Researcher: A tryptophan on one of the target's helices stands out in this site, among aliphatic side chains and glutamates. The target is an amniote 2'-5'-oligoadenylate synthetase 1 domain-containing protein, and the binder is a 63-residue minibinder.

Target sequence: MIHWFKTSFANSTEENKFPRLPSSYTVELLTIHLWELAGKPLLFSLVQGMRAVLKLLVRYAEIEVVWHRHYHPKFPIFVKVKQKHTRPFILDPANPTVNVCDTCNAWDEVALVARHSLLKPLFSGVRAEPPWLFTDDW

Starting binder: SKSFSEDNEKFLASLLKEAEKEMEDIVDDDDDDDDHDSPASKRVKMRKVIRVFGKLLYHLMFN

A model of the two together, with the target as the first chain:
Amino acid sequence: MIHWFKTSFANSTEENKFPRLPSSYTVELLTIHLWELAGKPLLFSLVQGMRAVLKLLVRYAEIEVVWHRHYHPKFPIFVKVKQKHTRPFILDPANPTVNVCDTCNAWDEVALVARHSLLKPLFSGVRAEPPWLFTDDW
Amino acid sequence: SKSFSEDNEKFLASLLKEAEKEMEDIVDDDDDDDDHDSPASKRVKMRKVIRVFGKLLYHLMFN
């Protein structure tokens, strides 16, 4: 249950001012993306993987994910999607004309939550190790 | 007000340990049953576990 988060946003009563959270599907897809970028390792530290996702969410404006098995950049429908996409951008692999990130209108708040989540004791002393070294500069 | 966040952290840590056990079971699940788990097949199974980890991360962020 997202009790703390709901309490923080419950003070904003206007319909158009109410922040929309990203879907859990969005975070699930981003986690898969980073696992693939790490080389699809069969054995790795889950805490380091979670840390990598959080660091990328701090930099949400740099997120652009397509799924090469379902993305055909020469077809007109995908050209239109790419020309109009915003950041962050994650194509839905089940419907490759939809950016799943569009369910959220408060990505700067998500980045703040990600930054605070990195301070939790779970991540204390955690540093990038193989296969996550590519996240050191994030 | 002060210790409930610590109890949530312990709960999340226990879920992570269970998820790591599932990952180890995928890696150690050998070809004894004619169900030859090539590296590609293990990655298909792992993709499902990775999606569950993404869901756990979501709850860590927004609970």

Modeller: Every structure and outcome here is computed, and none is measured. Each step makes swaps in the binder and is compared with the best design so far.

Researcher: Binder Ile50 rests against that tryptophan, target Trp35, and against Thr31, Ile32 and Phe44. Is p.Ile50Leu predicted to engage the target more strongly?

Modeller: No, about as strongly, so it isn't kept. Leucine reaches the same four residues, suggesting that this hydrophobic patch accepts either branching pattern.

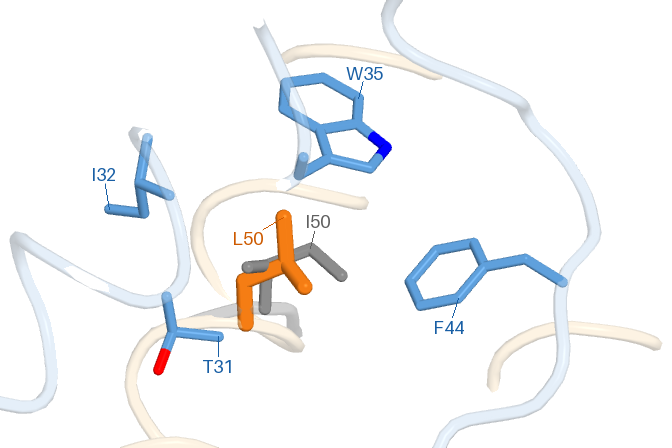
The p.Ile50Leu swap by target Thr31, Ile32, Trp35 and Phe44, with the old side chain gray, the new one orange and target residues blue. Throughout, dashed lines are the polar contacts of just the one model drawn; the discussion ignores those that don't recur across predictions.

Researcher: Binder Tyr58, on the second helix, hydrogen-bonds to the backbone of target Pro22 and lies against Pro22, Ser23, Ser24 and Val27. How does p.Tyr58Ile affect predicted binding?

Modeller: Very negatively, and it is dropped. No reliable bound structure emerges. Isoleucine lacks both the ring and the hydroxyl, so it probably can neither cover this surface nor reach the backbone.

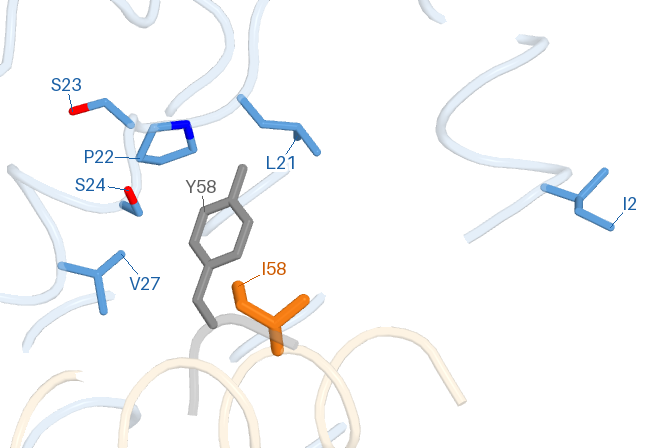
The p.Tyr58Ile swap near target Leu21, Pro22, Ser23, Ser24 and Val27.

Researcher: Back to Ile50 and the patch around target Trp35. Label p.Ile50Gln as a predicted gain, loss or neutral change.

Modeller: A large loss, so isoleucine stays. The binder can't be placed with confidence. Since leucine works here, the likely trouble is burying a polar amide among mostly nonpolar neighbours.

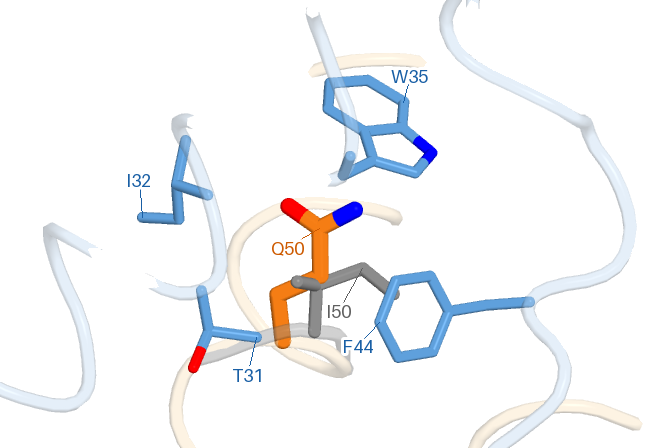
The p.Ile50Gln swap by target Thr31, Ile32, Trp35 and Phe44.

Researcher: Binder Gly54 grazes target Val27, Glu28 and Thr31, while Leu60 leans on target Lys120. Should p.Gly54Arg with p.Leu60Asp improve binding, or be a liability?

Modeller: The pair is a severe predicted liability and is discarded. Its bound arrangement is uncertain. Arginine may crowd a close helix contact, and aspartate puts charge where a hydrophobic side chain was. Either could be responsible.

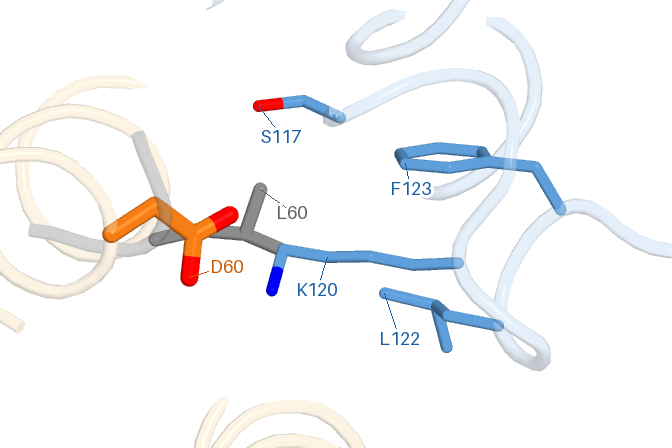
The p.Leu60Asp swap, laid onto the earlier design's pose, near target Ser117, Lys120, Leu122 and Phe123.

Researcher: Binder Arg47 lies across target Ile32 and Trp35 and forms a salt bridge with Glu36. Is p.Arg47Phe expected to be favourable for binding?

Modeller: No, unfavourable in the prediction, so arginine remains. The ring still meets Ile32 and Trp35, but the salt bridge goes. Arginine probably suits this spot because it offers both a nonpolar stem and a charged tip.

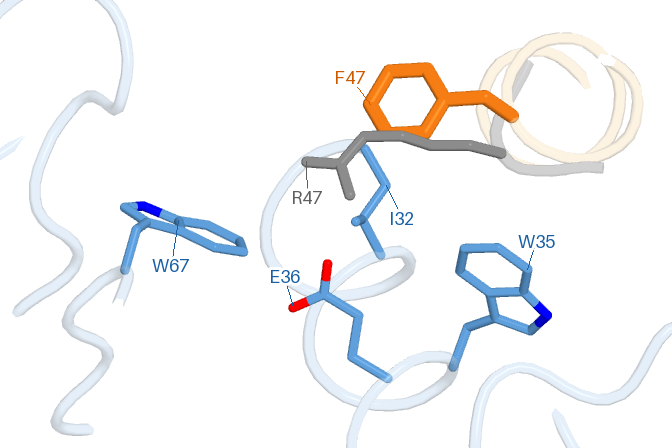
The p.Arg47Phe swap near target Ile32, Trp35, Glu36 and Trp67.

Researcher: Val27, in the binder's loop, touches target Leu42. Will p.Val27Leu give stronger modelled engagement?

Modeller: No, much the same, and it isn't adopted. Leucine also reaches target Leu43, but extra contact from a loop at the edge seems worth little.

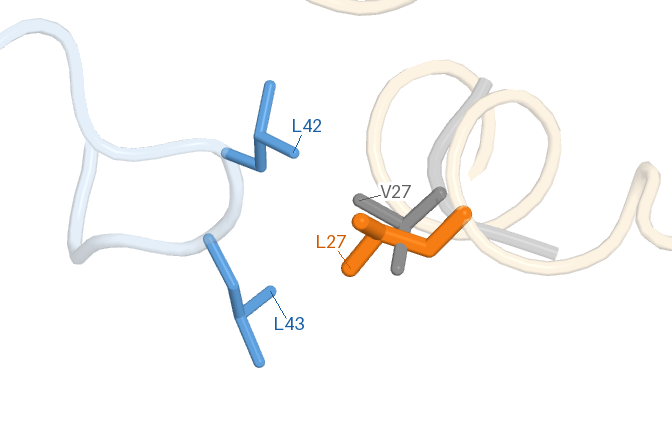
The p.Val27Leu swap beside target Leu42 and Leu43.

Researcher: Binder Phe53 contacts target Leu46, and neighbouring Gly54 only brushes the target helix. What do p.Phe53Trp and p.Gly54Asn together do to computed binding?

Modeller: They affect it negatively and are set aside. Tryptophan spreads onto target Thr31, Phe44, Gly49, Met50 and Trp132, and asparagine hydrogen-bonds to Thr31. However, binder Arg43 loses its hold on target Lys40, and Arg47 leaves target Ile32. The added bulk may shift the helix, though neither swap is isolated.

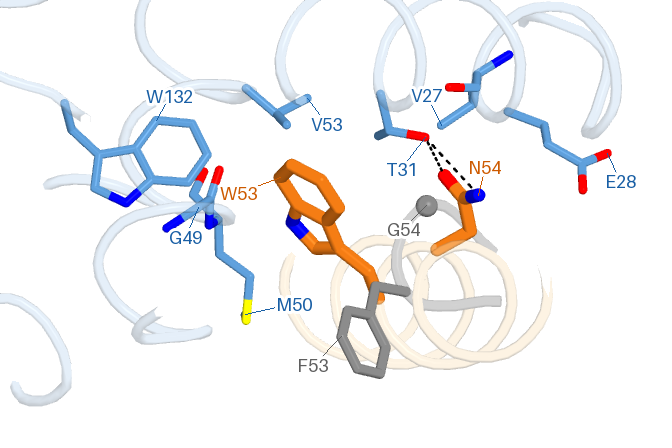
The p.Phe53Trp and p.Gly54Asn swaps among target Val27, Glu28, Thr31, Gly49, Met50, Val53 and Trp132.

Researcher: The binder's last residue, Asn63, has no lasting target contact. Is p.Asn63Asp a gain, a loss or neutral for predicted binding?

Modeller: Neutral, so the starting design stands. Aspartate merely skims target Met1 and Ile2, probably too loosely for its charge to matter.

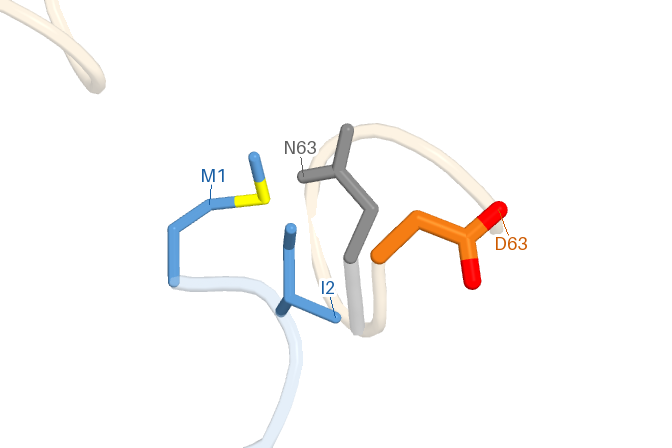
The p.Asn63Asp swap near target Met1 and Ile2.

Researcher: Met23, on the binder's first helix, touches target Phe44 and Leu46, and Leu60 touches target Lys120. Does p.Met23Lys with p.Leu60Phe help or hinder modelled binding?

Modeller: It improves predicted binding, and both swaps carry forward. Lys23 stays against Phe44 and hydrogen-bonds to its backbone, while Phe60 adds target Ser117 and Phe123 to its Lys120 contact. The broader ring plausibly covers that surface better, but the credit can't be divided.

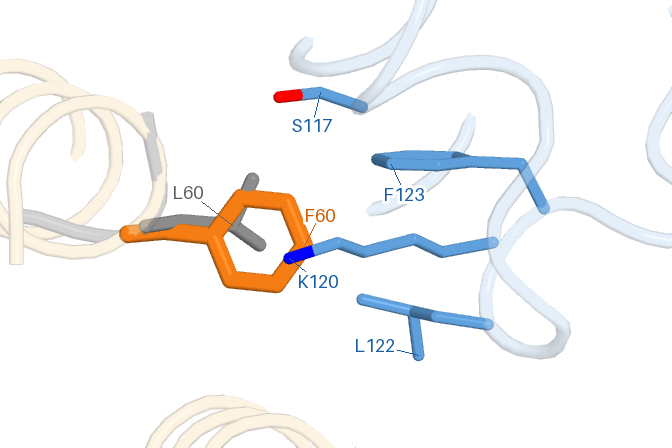
The p.Leu60Phe swap near target Ser117, Lys120, Leu122 and Phe123.

Researcher: Binder Glu9 now sits against target Pro121 and Leu122, hydrogen-bonding to the latter's backbone. Ile50 still occupies the Trp35 patch. Is p.Glu9Asp with p.Ile50Val predicted to be favourable?

Modeller: Neither favourable nor harmful, and the pair isn't kept. Valine retains all of isoleucine's partners, consistent with that patch mainly needing an aliphatic group. The shorter Asp9 loses steady contact, which apparently costs little in this arrangement.

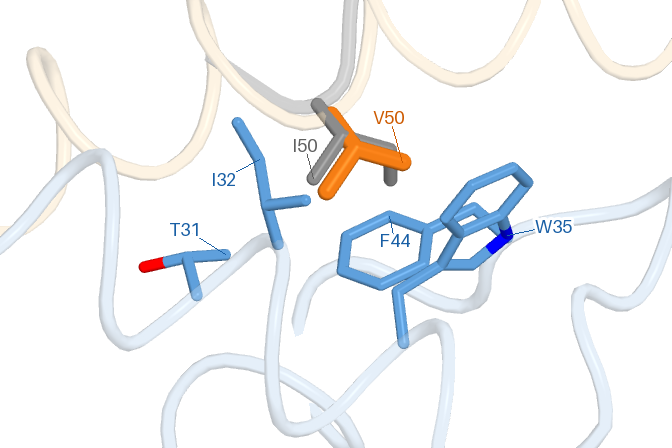
The p.Ile50Val swap by target Thr31, Ile32, Trp35 and Phe44.

Researcher: Binder Glu20, on the first helix, touches target Leu46 and hydrogen-bonds to its backbone. Is p.Glu20Leu expected to make the binder engage more strongly?

Modeller: Yes, more strongly in the prediction, and it joins the best design so far. Leu20 itself makes no persistent target contact, so direct packing doesn't explain this. The first helix seems to resettle. Binder Asn8 now hydrogen-bonds to the backbone of target Leu122, and Glu9 to target Ser45, while Lys23 gives up its backbone bond and Leu16 leaves target Met50 and Leu122.

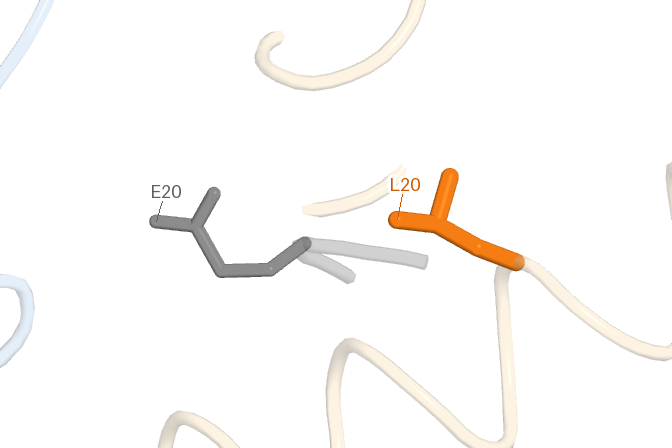
The p.Glu20Leu swap, with the old binder laid onto the new pose and no target residue close enough to draw.

Researcher: Binder Glu9 now hydrogen-bonds to target Ser45 and the backbones of Leu46 and Val47. Ser5 has no regular partner. How is predicted binding affected by p.Ser5Glu with p.Glu9Leu?

Modeller: Negatively, so both are dropped. Neither new residue holds the target, and binder Asn8 loses target Leu122. Leucine's side chain can't accept hydrogen bonds, which may matter now that Glu9 has this new seat.

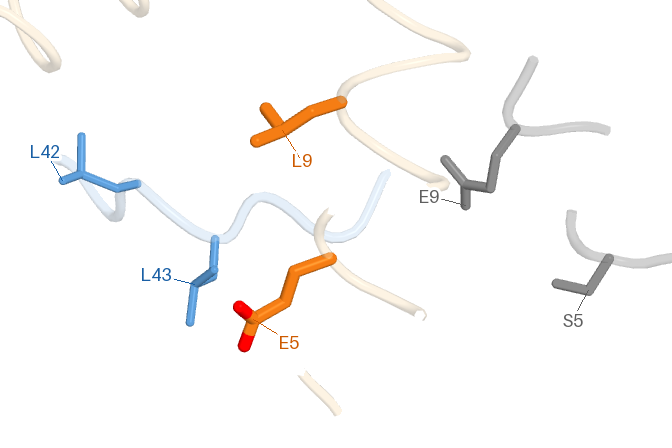
The p.Glu9Leu and p.Ser5Glu swaps, with the old binder laid onto the new pose, near target Leu42 and Leu43.

Researcher: Binder Arg43 touches target Lys40 and hydrogen-bonds to its backbone, while Ser5 remains unpartnered. Label p.Ser5Glu with p.Arg43Gln as a computed gain, loss or neutral change.

Modeller: Neutral, and not retained. Glutamine preserves both Lys40 interactions. Glu5 comes near the like charge of target Glu129 without evident cost, which points toward p.Glu9Leu as the previous step's problem.

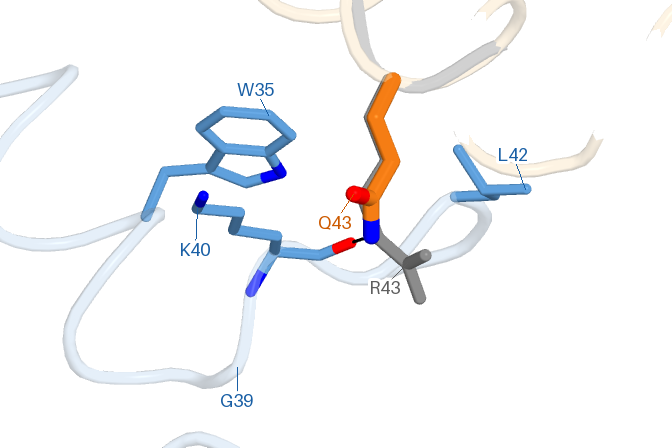
The p.Arg43Gln swap near target Trp35, Gly39, Lys40 and Leu42.

Researcher: Binder Leu57 nestles among target Val27, Met50, Val53 and Leu54, and Arg43 holds target Lys40. Is p.Arg43Gln with p.Leu57Ile a predicted improvement or a liability?

Modeller: Neither, so the best design so far is unchanged. Gln43 again makes the backbone bond, suggesting that it needs a donor more than a charge. Ile57 loses target Leu54 but keeps the other partners.

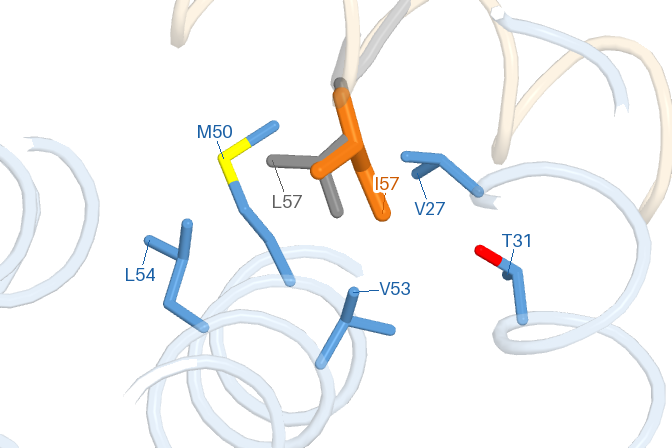
The p.Leu57Ile swap among target Val27, Thr31, Met50, Val53 and Leu54.

Researcher: With binder Leu57 in that same hydrophobic cluster, would p.Leu57Ile alone be favourable for modelled binding?

Modeller: It is neutral and isn't kept. Target Leu54 again drops out, while binder Phe60 picks up target Ser117. Either isomer seems adequate, and the previous pair probably hides no cancelling effects.

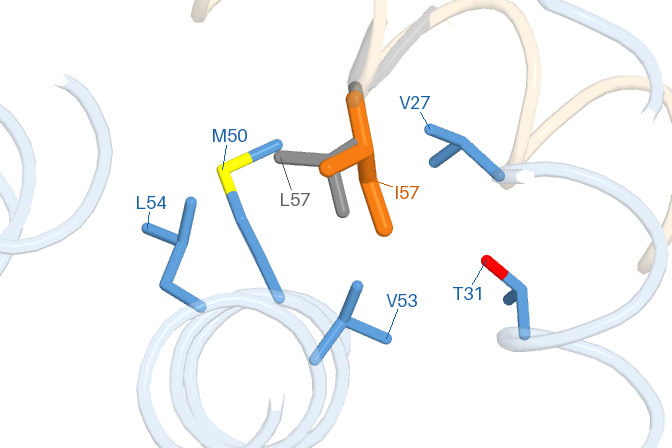
The lone p.Leu57Ile swap among target Val27, Thr31, Met50, Val53 and Leu54.

Researcher: Binder Leu12 touches target Leu46, Val47, Met50 and Leu122. Binder Met61 fits among target Leu54, Leu57, Val113 and Ala114. Will p.Leu12Ala with p.Met61Phe strengthen predicted engagement?

Modeller: No, it is predicted to be far weaker, and the pair is rejected. Ala12 keeps only target Leu46, and Phe61 only target Leu54. Alanine is probably too short, and the rigid ring may not fit where flexible methionine does. Either or both could explain the drop.

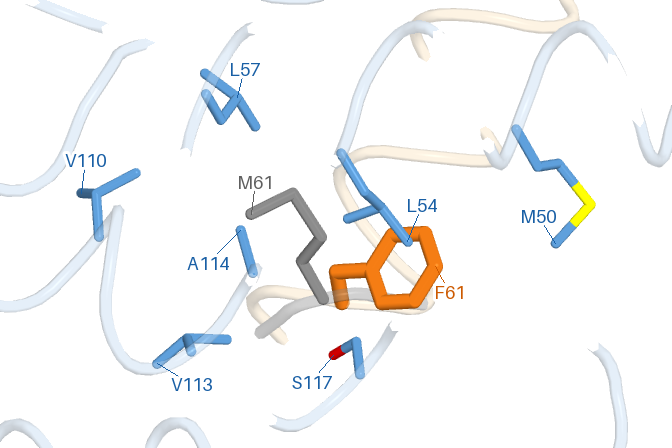
The p.Met61Phe swap near target Met50, Leu54, Leu57, Val110, Val113, Ala114 and Ser117.

Researcher: Binder Phe53 now covers target Leu46, Gly49 and Met50, with Gly54 just skirting target Val27, Glu28 and Thr31. How do p.Phe53Leu and p.Gly54Phe together affect expected binding?

Modeller: Very negatively, so neither carries forward. No dependable complex is predicted. Every variant that enlarges Gly54 fares worse, suggesting little room there, though each includes a second swap.

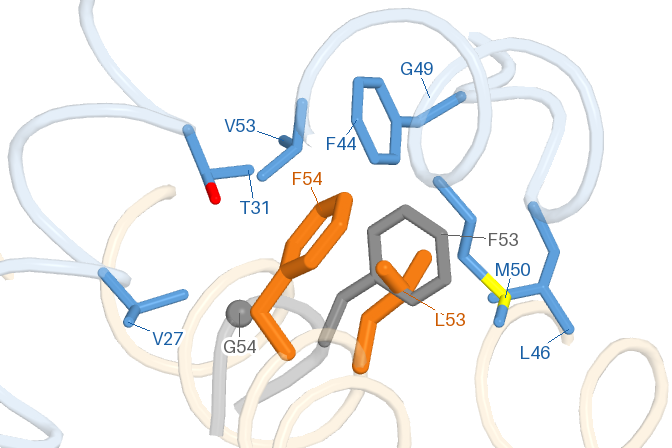
The p.Phe53Leu and p.Gly54Phe swaps near target Val27, Thr31, Phe44, Leu46, Gly49, Met50 and Val53.

Researcher: Binder Leu16 touches target Leu46, and Met61 fills the pocket by target Val113 and Ala114. Is p.Leu16Ile with p.Met61Gln a predicted gain, loss or neutral change?

Modeller: A large loss, and both are discarded. Ile16 makes no sustained contact, and binder Leu12 slips off target Val47 and Met50. Gln61 hydrogen-bonds to target Ser117 but retains only Leu54 from the pocket. One polar bond probably can't replace that packing, although p.Leu16Ile may share the blame.

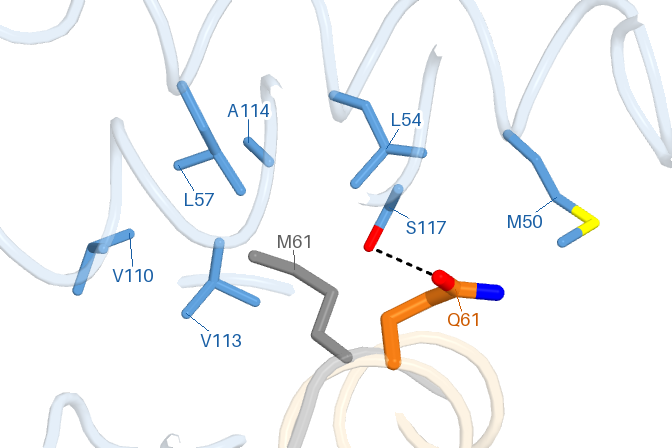
The p.Met61Gln swap near target Met50, Leu54, Leu57, Val110, Val113, Ala114 and Ser117.

Researcher: Which design is best overall?

Modeller: The one carrying p.Glu20Leu, p.Met23Lys and p.Leu60Phe. It is predicted to bind far better than the start, with a confidently modelled interface.

Final binder: SKSFSEDNEKFLASLLKEALKEKEDIVDDDDDDDDHDSPASKRVKMRKVIRVFGKLLYHFMFN

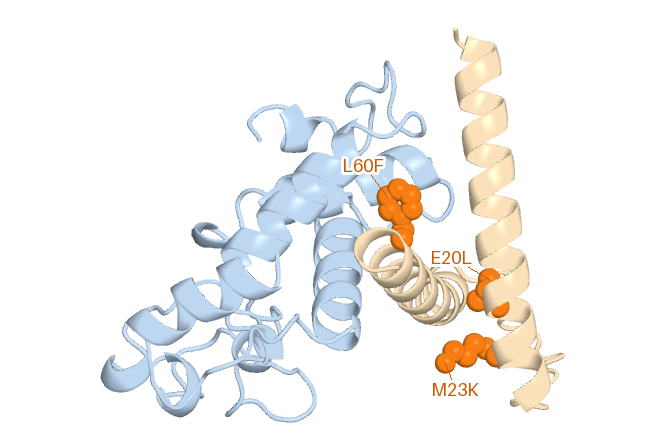
The whole final complex, with the target pale blue, the binder pale orange and side chains that differ from the start as orange spheres.

Researcher: What does this target want from a binder?

Modeller: The predictions favor a largely hydrophobic face on the binder's second helix. Position 50 needs an aliphatic side chain against target Trp35, with isoleucine, leucine and valine all serving, and position 57 takes leucine or isoleucine. Tyr58 supplies a ring and a backbone hydrogen bond at target Pro22. Arg47 pairs with target Glu36, as Arg51 does with Glu28, and position 43 accepts arginine or glutamine. Paired swaps suggest, less firmly, keeping Phe53, a tiny Gly54, an aromatic Phe60 and a flexible, nonpolar Met61.

On the binder's first helix, the predictions favor Leu20, apparently indirectly, in an arrangement where Leu12 and Leu16 pack against target Leu46 and Glu9 hydrogen-bonds around target Ser45. They argue against polar groups in the hydrophobic patches, bulk at position 54, and giving up Tyr58 or the Arg47 salt bridge.